A nanobody and its variants against a phage protein

The starting design is a nanobody that sits against a phage protein from bacteria, with its CDR1 and CDR2 loops along a helix and its long CDR3 spread over the neighbouring loops and strands. Every structure and outcome here is computed, so each effect on binding is a plausible estimate and none is a measurement.

Target sequence: MTHEAILNQLGYTPNEALSLQLARIEDNTQGYEKIIKHILDLHEALKTDESYVAMSNSNDYFKIKIDATGEISASDAMEKINHFADKYKVNLQKVEGKPTYYILGFAA

Starting design: QVQLQESGGGLVQPGGSLRLSCAASGFKLGNFSMSWVRQAPEKGLEWVSTIIYNGDNTYYKDSVKGRFTVSRDNAKNTLYLQMNSLKPEDAAQYYCARGAVSEDISKLGEDDLRGQGTQVTVSS

Here is the predicted structure of the unmutated complex.
Amino acid sequence: MTHEAILNQLGYTPNEALSLQLARIEDNTQGYEKIIKHILDLHEALKTDESYVAMSNSNDYFKIKIDATGEISASDAMEKINHFADKYKVNLQKVEGKPTYYILGFAA
Amino acid sequence: QVQLQESGGGLVQPGGSLRLSCAASGFKLGNFSMSWVRQAPEKGLEWVSTIIYNGDNTYYKDSVKGRFTVSRDNAKNTLYLQMNSLKPEDAAQYYCARGAVSEDISKLGEDDLRGQGTQVTVSS
Repeated sequence: MTHEAILNQLGYTPNEALSLQLARIEDNTQGYEKIIKHILDLHEALKTDESYVAMSNSNDYFKIKIDATGEISASDAMEKINHFADKYKVNLQKVEGKPTYYILGFAA
Repeated sequence: QVQLQESGGGLVQPGGSLRLSCAASGFKLGNFSMSWVRQAPEKGLEWVSTIIYNGDNTYYKDSVKGRFTVSRDNAKNTLYLQMNSLKPEDAAQYYCARGAVSEDISKLGEDDLRGQGTQVTVSS
């Protein structure tokens, strides 16, 4: 997939600065090519829970934001995230005290 | 530790100029695109400008084009925003942020790196 296509699907308006940030995430994410389609699918699935995948401005990872307003929606988002990580062998890192996970990449 | 610290804000009359600085520590500024965002009292964050890692491309919110110039000095690990022809609507707390911040500011969260900000006041 092109950088433009990935950025558009994640809700960005593509430009060179965003493409450079995506390239850094690609380089920093173990097994990126194996999991990028699944990351985009997770993003689409999380929309019904007011949650999403975005590029981190703090480091070179994708992040998962659980922005759900209710307990049921938050639980549904967590179920989707856990299923994604288990099924595709993806290593996640929870940000302490925040409803945010970094996607570190394909686990060996 | 990774930090950003803004400075250079102050009180200015309409039509005046200010130059903001953003000092980075704990990381090499030249490895990252950088952005300026601002927040007026009781308003949400607003994207202002973005500059790519080497300075070749700059992007501006339409309302500041031609008045504001973003620049960087990677050797000094410092980002700048030159603000000319200031208007009352430019009054805000100004923050620098690491990375490309899109016009859709909703993706910049509390988990993302930015400084404490510097206040720009435009009074007449």

Numbering runs sequentially along each chain and follows no antibody scheme. In the binder's CDR1, Asn31 and Phe32 meet target Arg24, while in CDR2, Ile52, Tyr53, Asn57 and Tyr59 cover target Asn15, Glu16, Ala17 and Leu20. CDR3 makes hydrogen bonds to the target loop at Asn57 and Ser58 and rests its Lys107 against target Tyr12. Binder Asp111 forms salt bridges with target Lys63 and Lys65, and binder Asp112 also pairs with Lys63.

The first variant is N31F+K107R. Binder Asn31 hydrogen-bonds through its backbone to target Arg24, and binder Lys107 touches target Tyr12. The modelled interaction gets weaker, and the starting design is kept. The variant cannot be placed reliably on the target, so its contacts offer no explanation, and neither edit can be blamed alone.

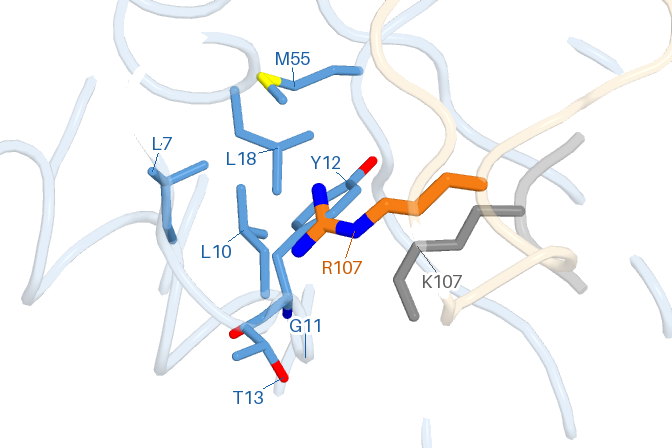
K107R is shown near target Leu10, Gly11 and Tyr12, with the old side chain gray, the new one orange and the target's residues blue. Here and below, any dashes link polar atoms that lie close in one sampled model; the description keeps to bonds found in a majority of the models.

In N31E+I52T, binder Asn31, with its backbone bond to target Arg24, changes along with binder Ile52, which lies against target Glu16, Ala17 and Leu20. The pair strengthens the modelled interaction and becomes the best design so far. Both new residues keep the old contacts. The backbone of binder Ala100 gains a hydrogen bond to target Gln21, binder Asn57 trades its bond to target Glu16 for simple contact, and binder Asp112 loses its bond to target Ser58. Glutamate may complement the nearby arginine's charge, and the smaller threonine may sit more easily on the helix, but their contributions are not separated.

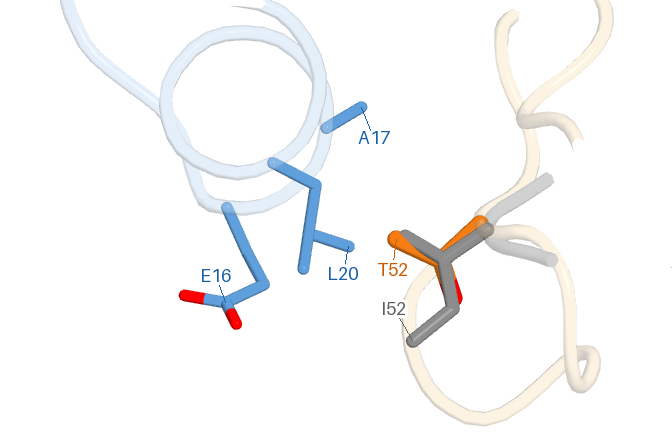
I52T is shown beside target Glu16, Ala17 and Leu20.

Y53R replaces the CDR2 tyrosine that leans on target Leu20. The result is a weaker modelled interaction, and the tyrosine stays. The nanobody adopts a different pose, in which its Arg53 forms a salt bridge with target Glu50 but also presses against the like-charged target Lys47. A charged side chain is probably a poorer partner for leucine than an aromatic ring is.

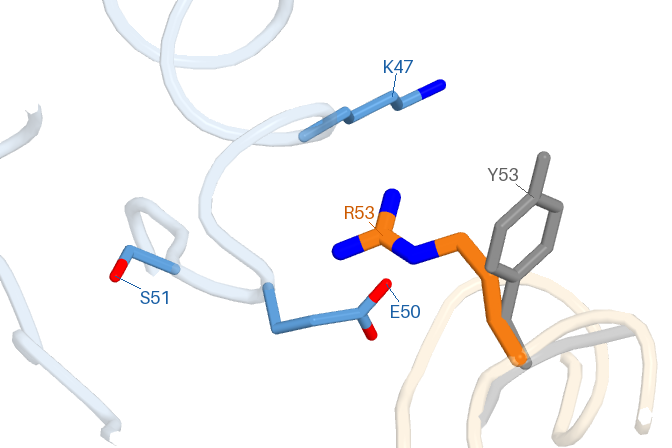
Y53R is shown with target Lys47, Glu50 and Ser51.

L113S alters a CDR3 leucine whose backbone hydrogen-bonds to target Ser58. The modelled interaction weakens, so the edit is dropped. Serine keeps that bond, and binder Glu110 even gains a salt bridge with target Lys65, which leaves the loss unexplained by the contacts. The leucine side chain may help hold CDR3 in shape.

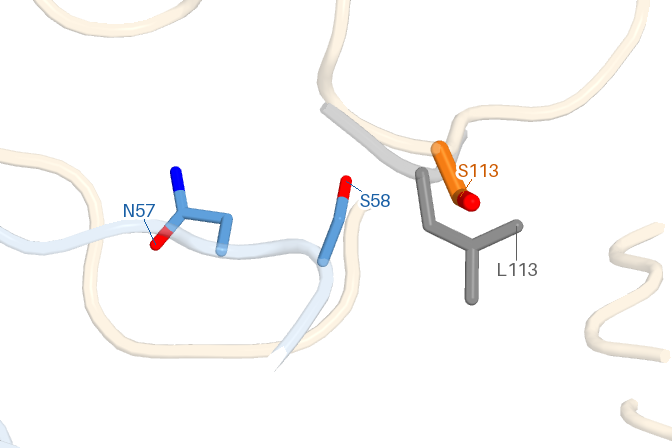
L113S is shown next to target Asn57 and Ser58.

T52W puts tryptophan where the binder's threonine meets target Glu16, Ala17 and Leu20. The modelled interaction becomes far weaker, and threonine is retained. No dependable placement emerges. Since both isoleucine and threonine fit here, the likely trouble is that the large indole ring has too little room against the helix.

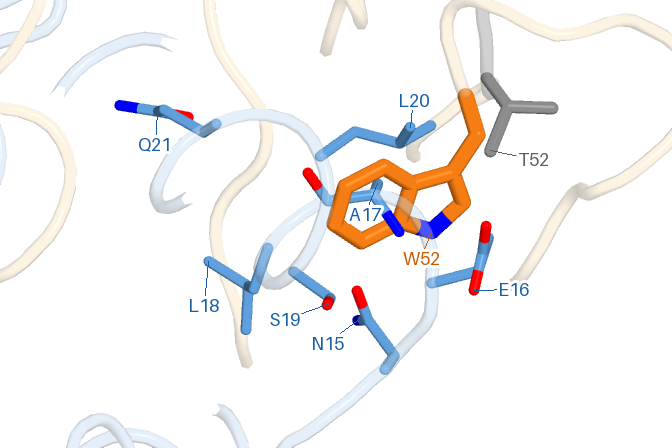
T52W is shown along the target stretch from Asn15 to Gln21.

L113I exchanges the leucine whose backbone bonds to target Ser58 for its isomer. This makes the modelled interaction weaker and is not carried forward. Binder Ile113 has no lasting contact with the target. Branching next to the backbone may disturb the local conformation, and together with the serine result this suggests that leucine's shape matters as well as its hydrophobicity.

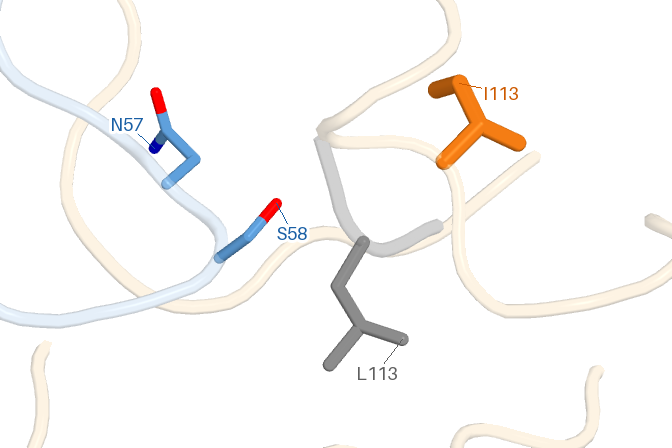
L113I is shown beside target Asn57 and Ser58.

K107L changes a CDR3 lysine that, in the best design so far, touches target Gly11, Tyr12 and Ala54 and bonds through its backbone to target Lys63. With leucine the modelled interaction is weaker, so lysine remains. Leu107 keeps the backbone bond and contacts target Tyr12, Tyr52 and Ala54, but no longer Gly11, while binder Asn57 loses touch with target Glu16. Lysine's slender, flexible chain may follow this surface better than a shorter, branched one.

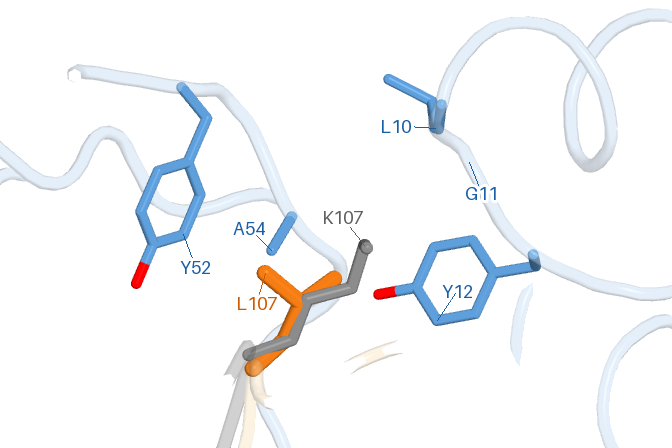
K107L is shown among target Gly11, Tyr12, Tyr52 and Ala54.

K107Y+D112Y replaces the same lysine together with binder Asp112, which lies against target Asn57, bonds to its backbone and pairs with target Lys63. The modelled interaction weakens greatly, and both edits are discarded. The variant has no trustworthy pose. Removing a salt bridge and introducing two bulky rings are both plausible causes, though neither edit is isolated.

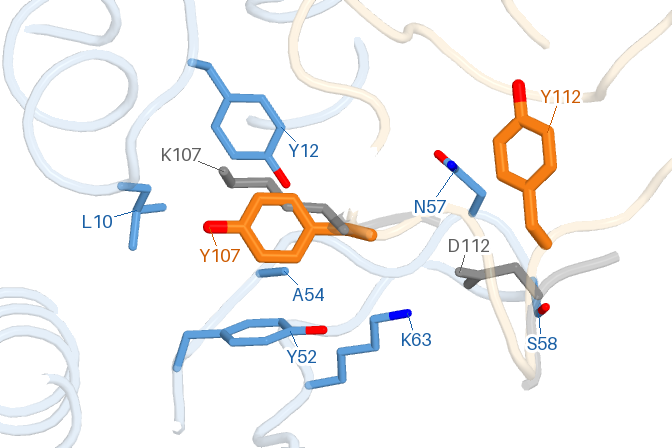
K107Y+D112Y is shown with target Tyr12, Tyr52, Asn57 and Lys63.

Y53I offers target Leu20 an aliphatic neighbour in place of the binder tyrosine that touches it. A much weaker modelled interaction follows, and Tyr53 is kept. The nanobody's position becomes uncertain, leaving no contacts to interpret. As arginine also falls short here, the site seems to favor something particular to tyrosine, perhaps its broad, flat ring.

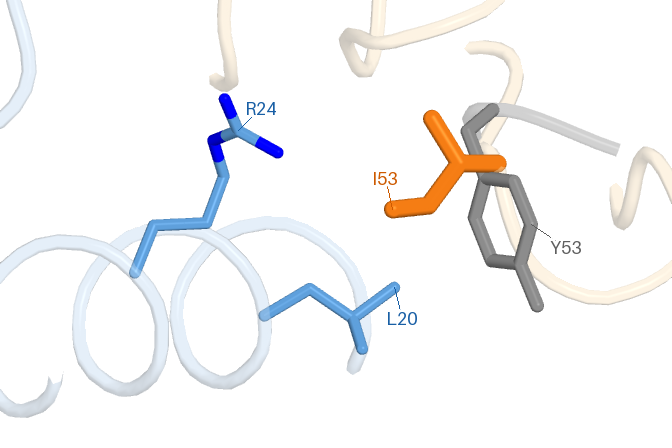
Y53I is shown near target Leu20 and Arg24.

L108F changes the CDR3 leucine resting against target Asn57. The modelled interaction gets far stronger, making this the best design so far. Phe108 touches the same asparagine, and contacts appear around it: binder Lys107 bonds to the backbone of target Gly11, binder Asp111 settles against target Lys63, and binder Leu113 against target Ser58. The ring probably gives the asparagine's flat amide a broader surface and helps seat the rest of CDR3.

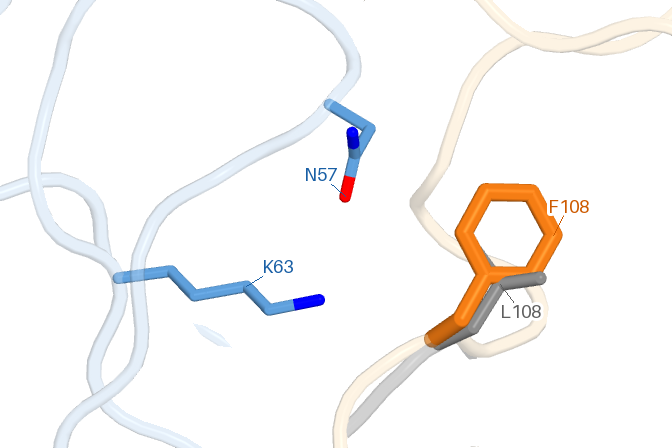
L108F is shown with target Asn57 and Lys63.

F32I replaces the CDR1 ring that contacts target Arg24. The modelled interaction grows stronger, and the edit joins the best design so far. Ile32 still touches Arg24. Binder Arg98 now lies against target Ser58 and shifts its hydrogen bond from that residue's backbone to the backbone of target Asn59, although it also comes close to the like-charged Arg24. The smaller side chain may leave Arg98 room to fit the target loop better.

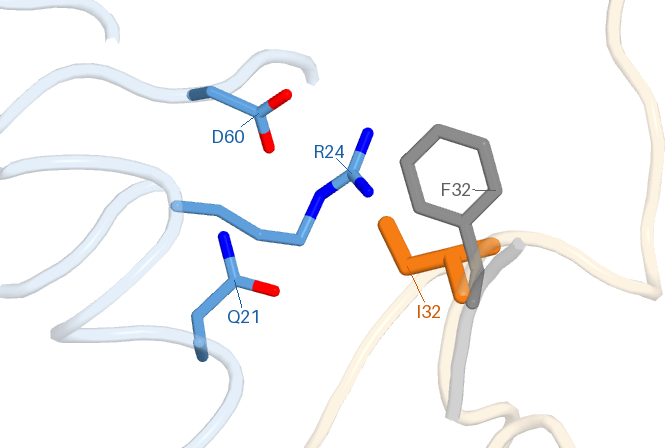
F32I is shown near target Gln21, Arg24 and Asp60.

K107V+L113H alters two CDR3 residues. Lys107 now touches target Gly11, Tyr12, Tyr52 and Ala54 and keeps its backbone bond to target Lys63, while Leu113 both touches and bonds to target Ser58. Together the edits leave the modelled interaction far weaker, and neither is kept. The complex has no reliable arrangement. The blame cannot be divided, though single edits at each position have also been unfavorable.

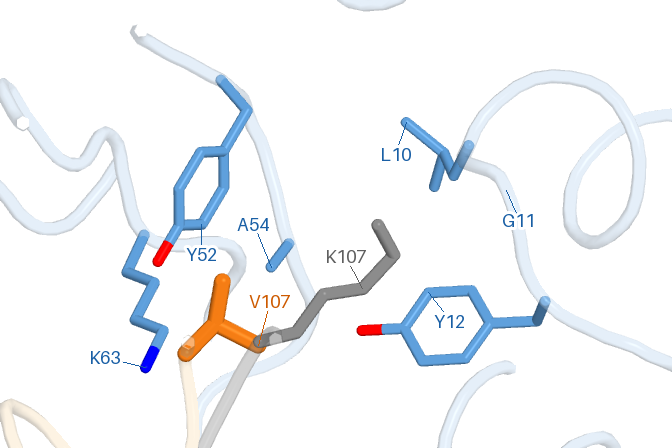
K107V is shown among target Gly11, Tyr12, Tyr52, Ala54 and Lys63.

R98H changes a CDR3 arginine that runs along target Asn57, Ser58 and Asn59, hydrogen-bonds to that loop and forms a salt bridge with target Asp60, all close to target Arg24. The modelled interaction comes out weaker, so arginine stays. His98 keeps the loop contacts but makes a hydrogen bond to Asp60 in place of the salt bridge. Binder Arg114 gains a bond to target Ser58 as binder Leu113 loses its own, and binder Tyr59 reaches target Ala17. The charge pair with Asp60 seems to be worth more than relief from repulsion by Arg24.

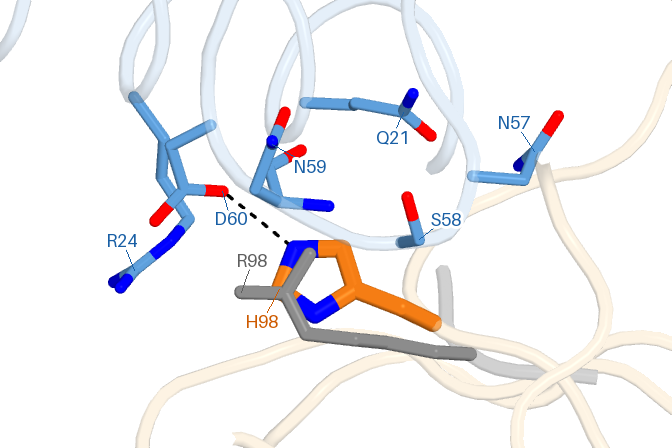
R98H is shown with target Arg24 and the loop from Asn57 to Asp60.

F108L returns leucine to the position where the binder's phenylalanine meets target Asn57, this time with binder Ile32 present. The modelled interaction gets weaker, and phenylalanine is retained. Leucine touches the same residue, so the contacts alone do not explain the difference, but the result agrees with the idea that a ring covers this spot better.

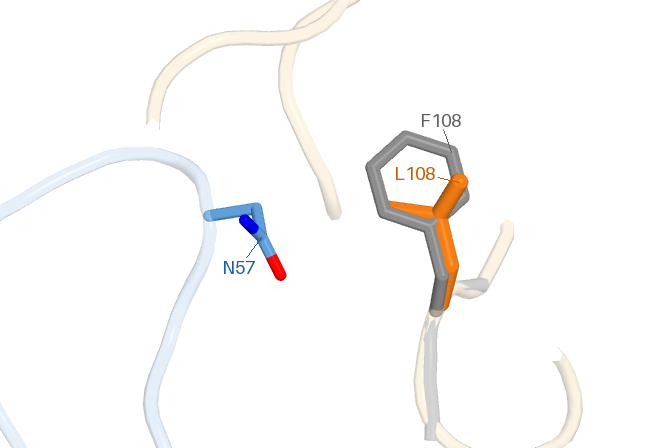
F108L is shown beside target Asn57.

R98Y+K107F puts aromatic residues in place of the binder arginine paired with target Asp60 and the binder lysine lying across target Gly11, Tyr12, Tyr52 and Ala54. The modelled interaction weakens, and the best design so far stands. Tyr98 still follows the target loop and hydrogen-bonds to Asp60, but lacks the salt bridge and the bond to target Asn59. Phe107 keeps the lysine's contacts. Lost positive charge may be responsible, at either position or both.

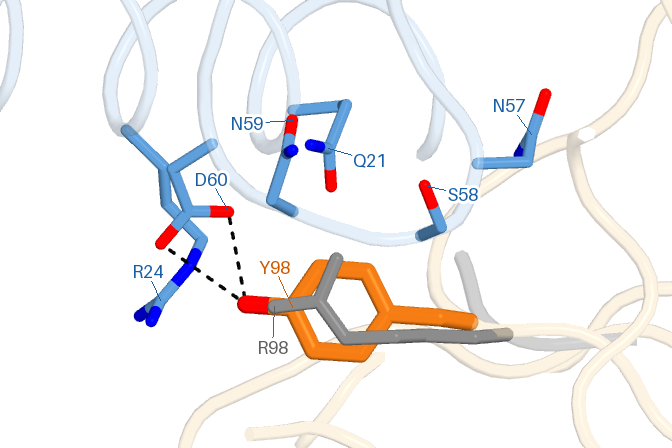
R98Y is shown with target Arg24, Asn57, Ser58, Asn59 and Asp60.

E31D shortens the acidic CDR1 residue whose backbone bonds to target Arg24. The modelled interaction is essentially unchanged, and glutamate is kept. Asp31 makes the same bond, and side-chain length probably matters little when the charge is preserved and the contact runs through the backbone.

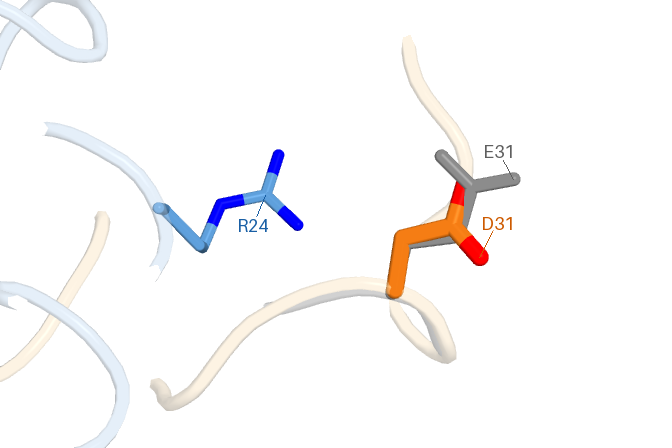
E31D is shown next to target Arg24.

N57H changes the binder's own Asn57, which rests against target Glu16. The modelled interaction stays about as strong, so the edit is not adopted. Histidine makes the same contact, suggesting that either polar side chain can serve here.

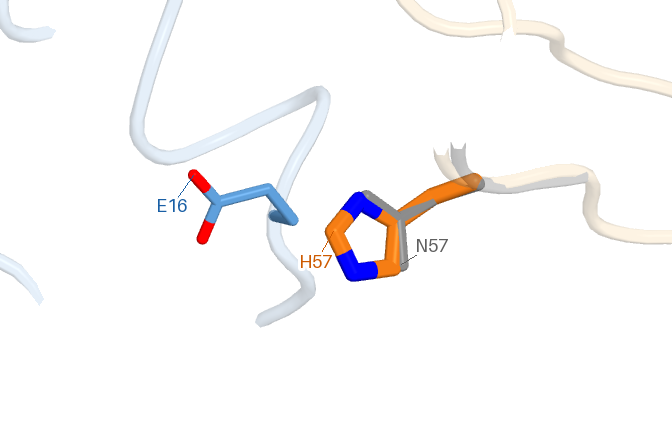
The binder edit N57H is shown beside target Glu16.

The best design overall carries N31E+F32I+I52T+L108F. Its interface is predicted with confidence, and its modelled interaction is far stronger than that of the starting design.

Final design: QVQLQESGGGLVQPGGSLRLSCAASGFKLGEISMSWVRQAPEKGLEWVSTITYNGDNTYYKDSVKGRFTVSRDNAKNTLYLQMNSLKPEDAAQYYCARGAVSEDISKFGEDDLRGQGTQVTVSS

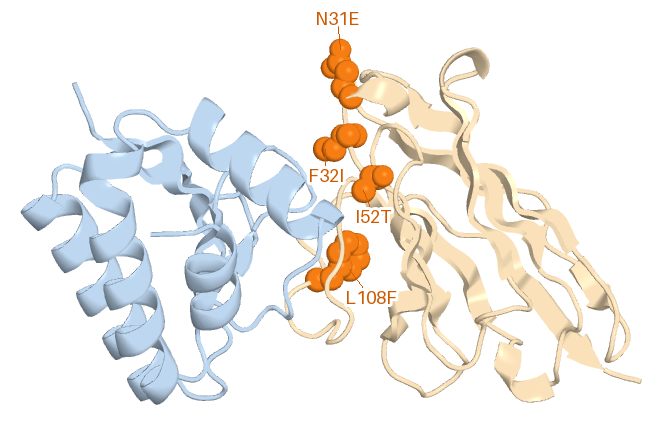
The whole final complex is shown with the target pale blue, the binder pale orange and the side chains that differ from the start as orange spheres.

Against this target, the predictions favor a CDR3 fitted closely around the target loop from Asn57 to Asp60. On the binder, that means arginine at 98 to pair with target Asp60, phenylalanine at 108 against target Asn57, leucine at 113 beside target Ser58, and lysine at 107 stretched across the target's Tyr12 and Tyr52 patch. Binder Asp111 and Asp112 supply acidic partners for the target's lysines, although neither is tested alone. Along the target helix, the predictions favor a binder with a compact residue such as threonine at 52, tyrosine at 53, and isoleucine over phenylalanine at 32. They accept either acid at 31 and either asparagine or histidine at 57. They disfavor a very bulky residue at 52, loss of the ring at 53 or 108, loss of the positive charge at 98, and the replacements tried at 107 and 113, even those that appear to keep the same contacts.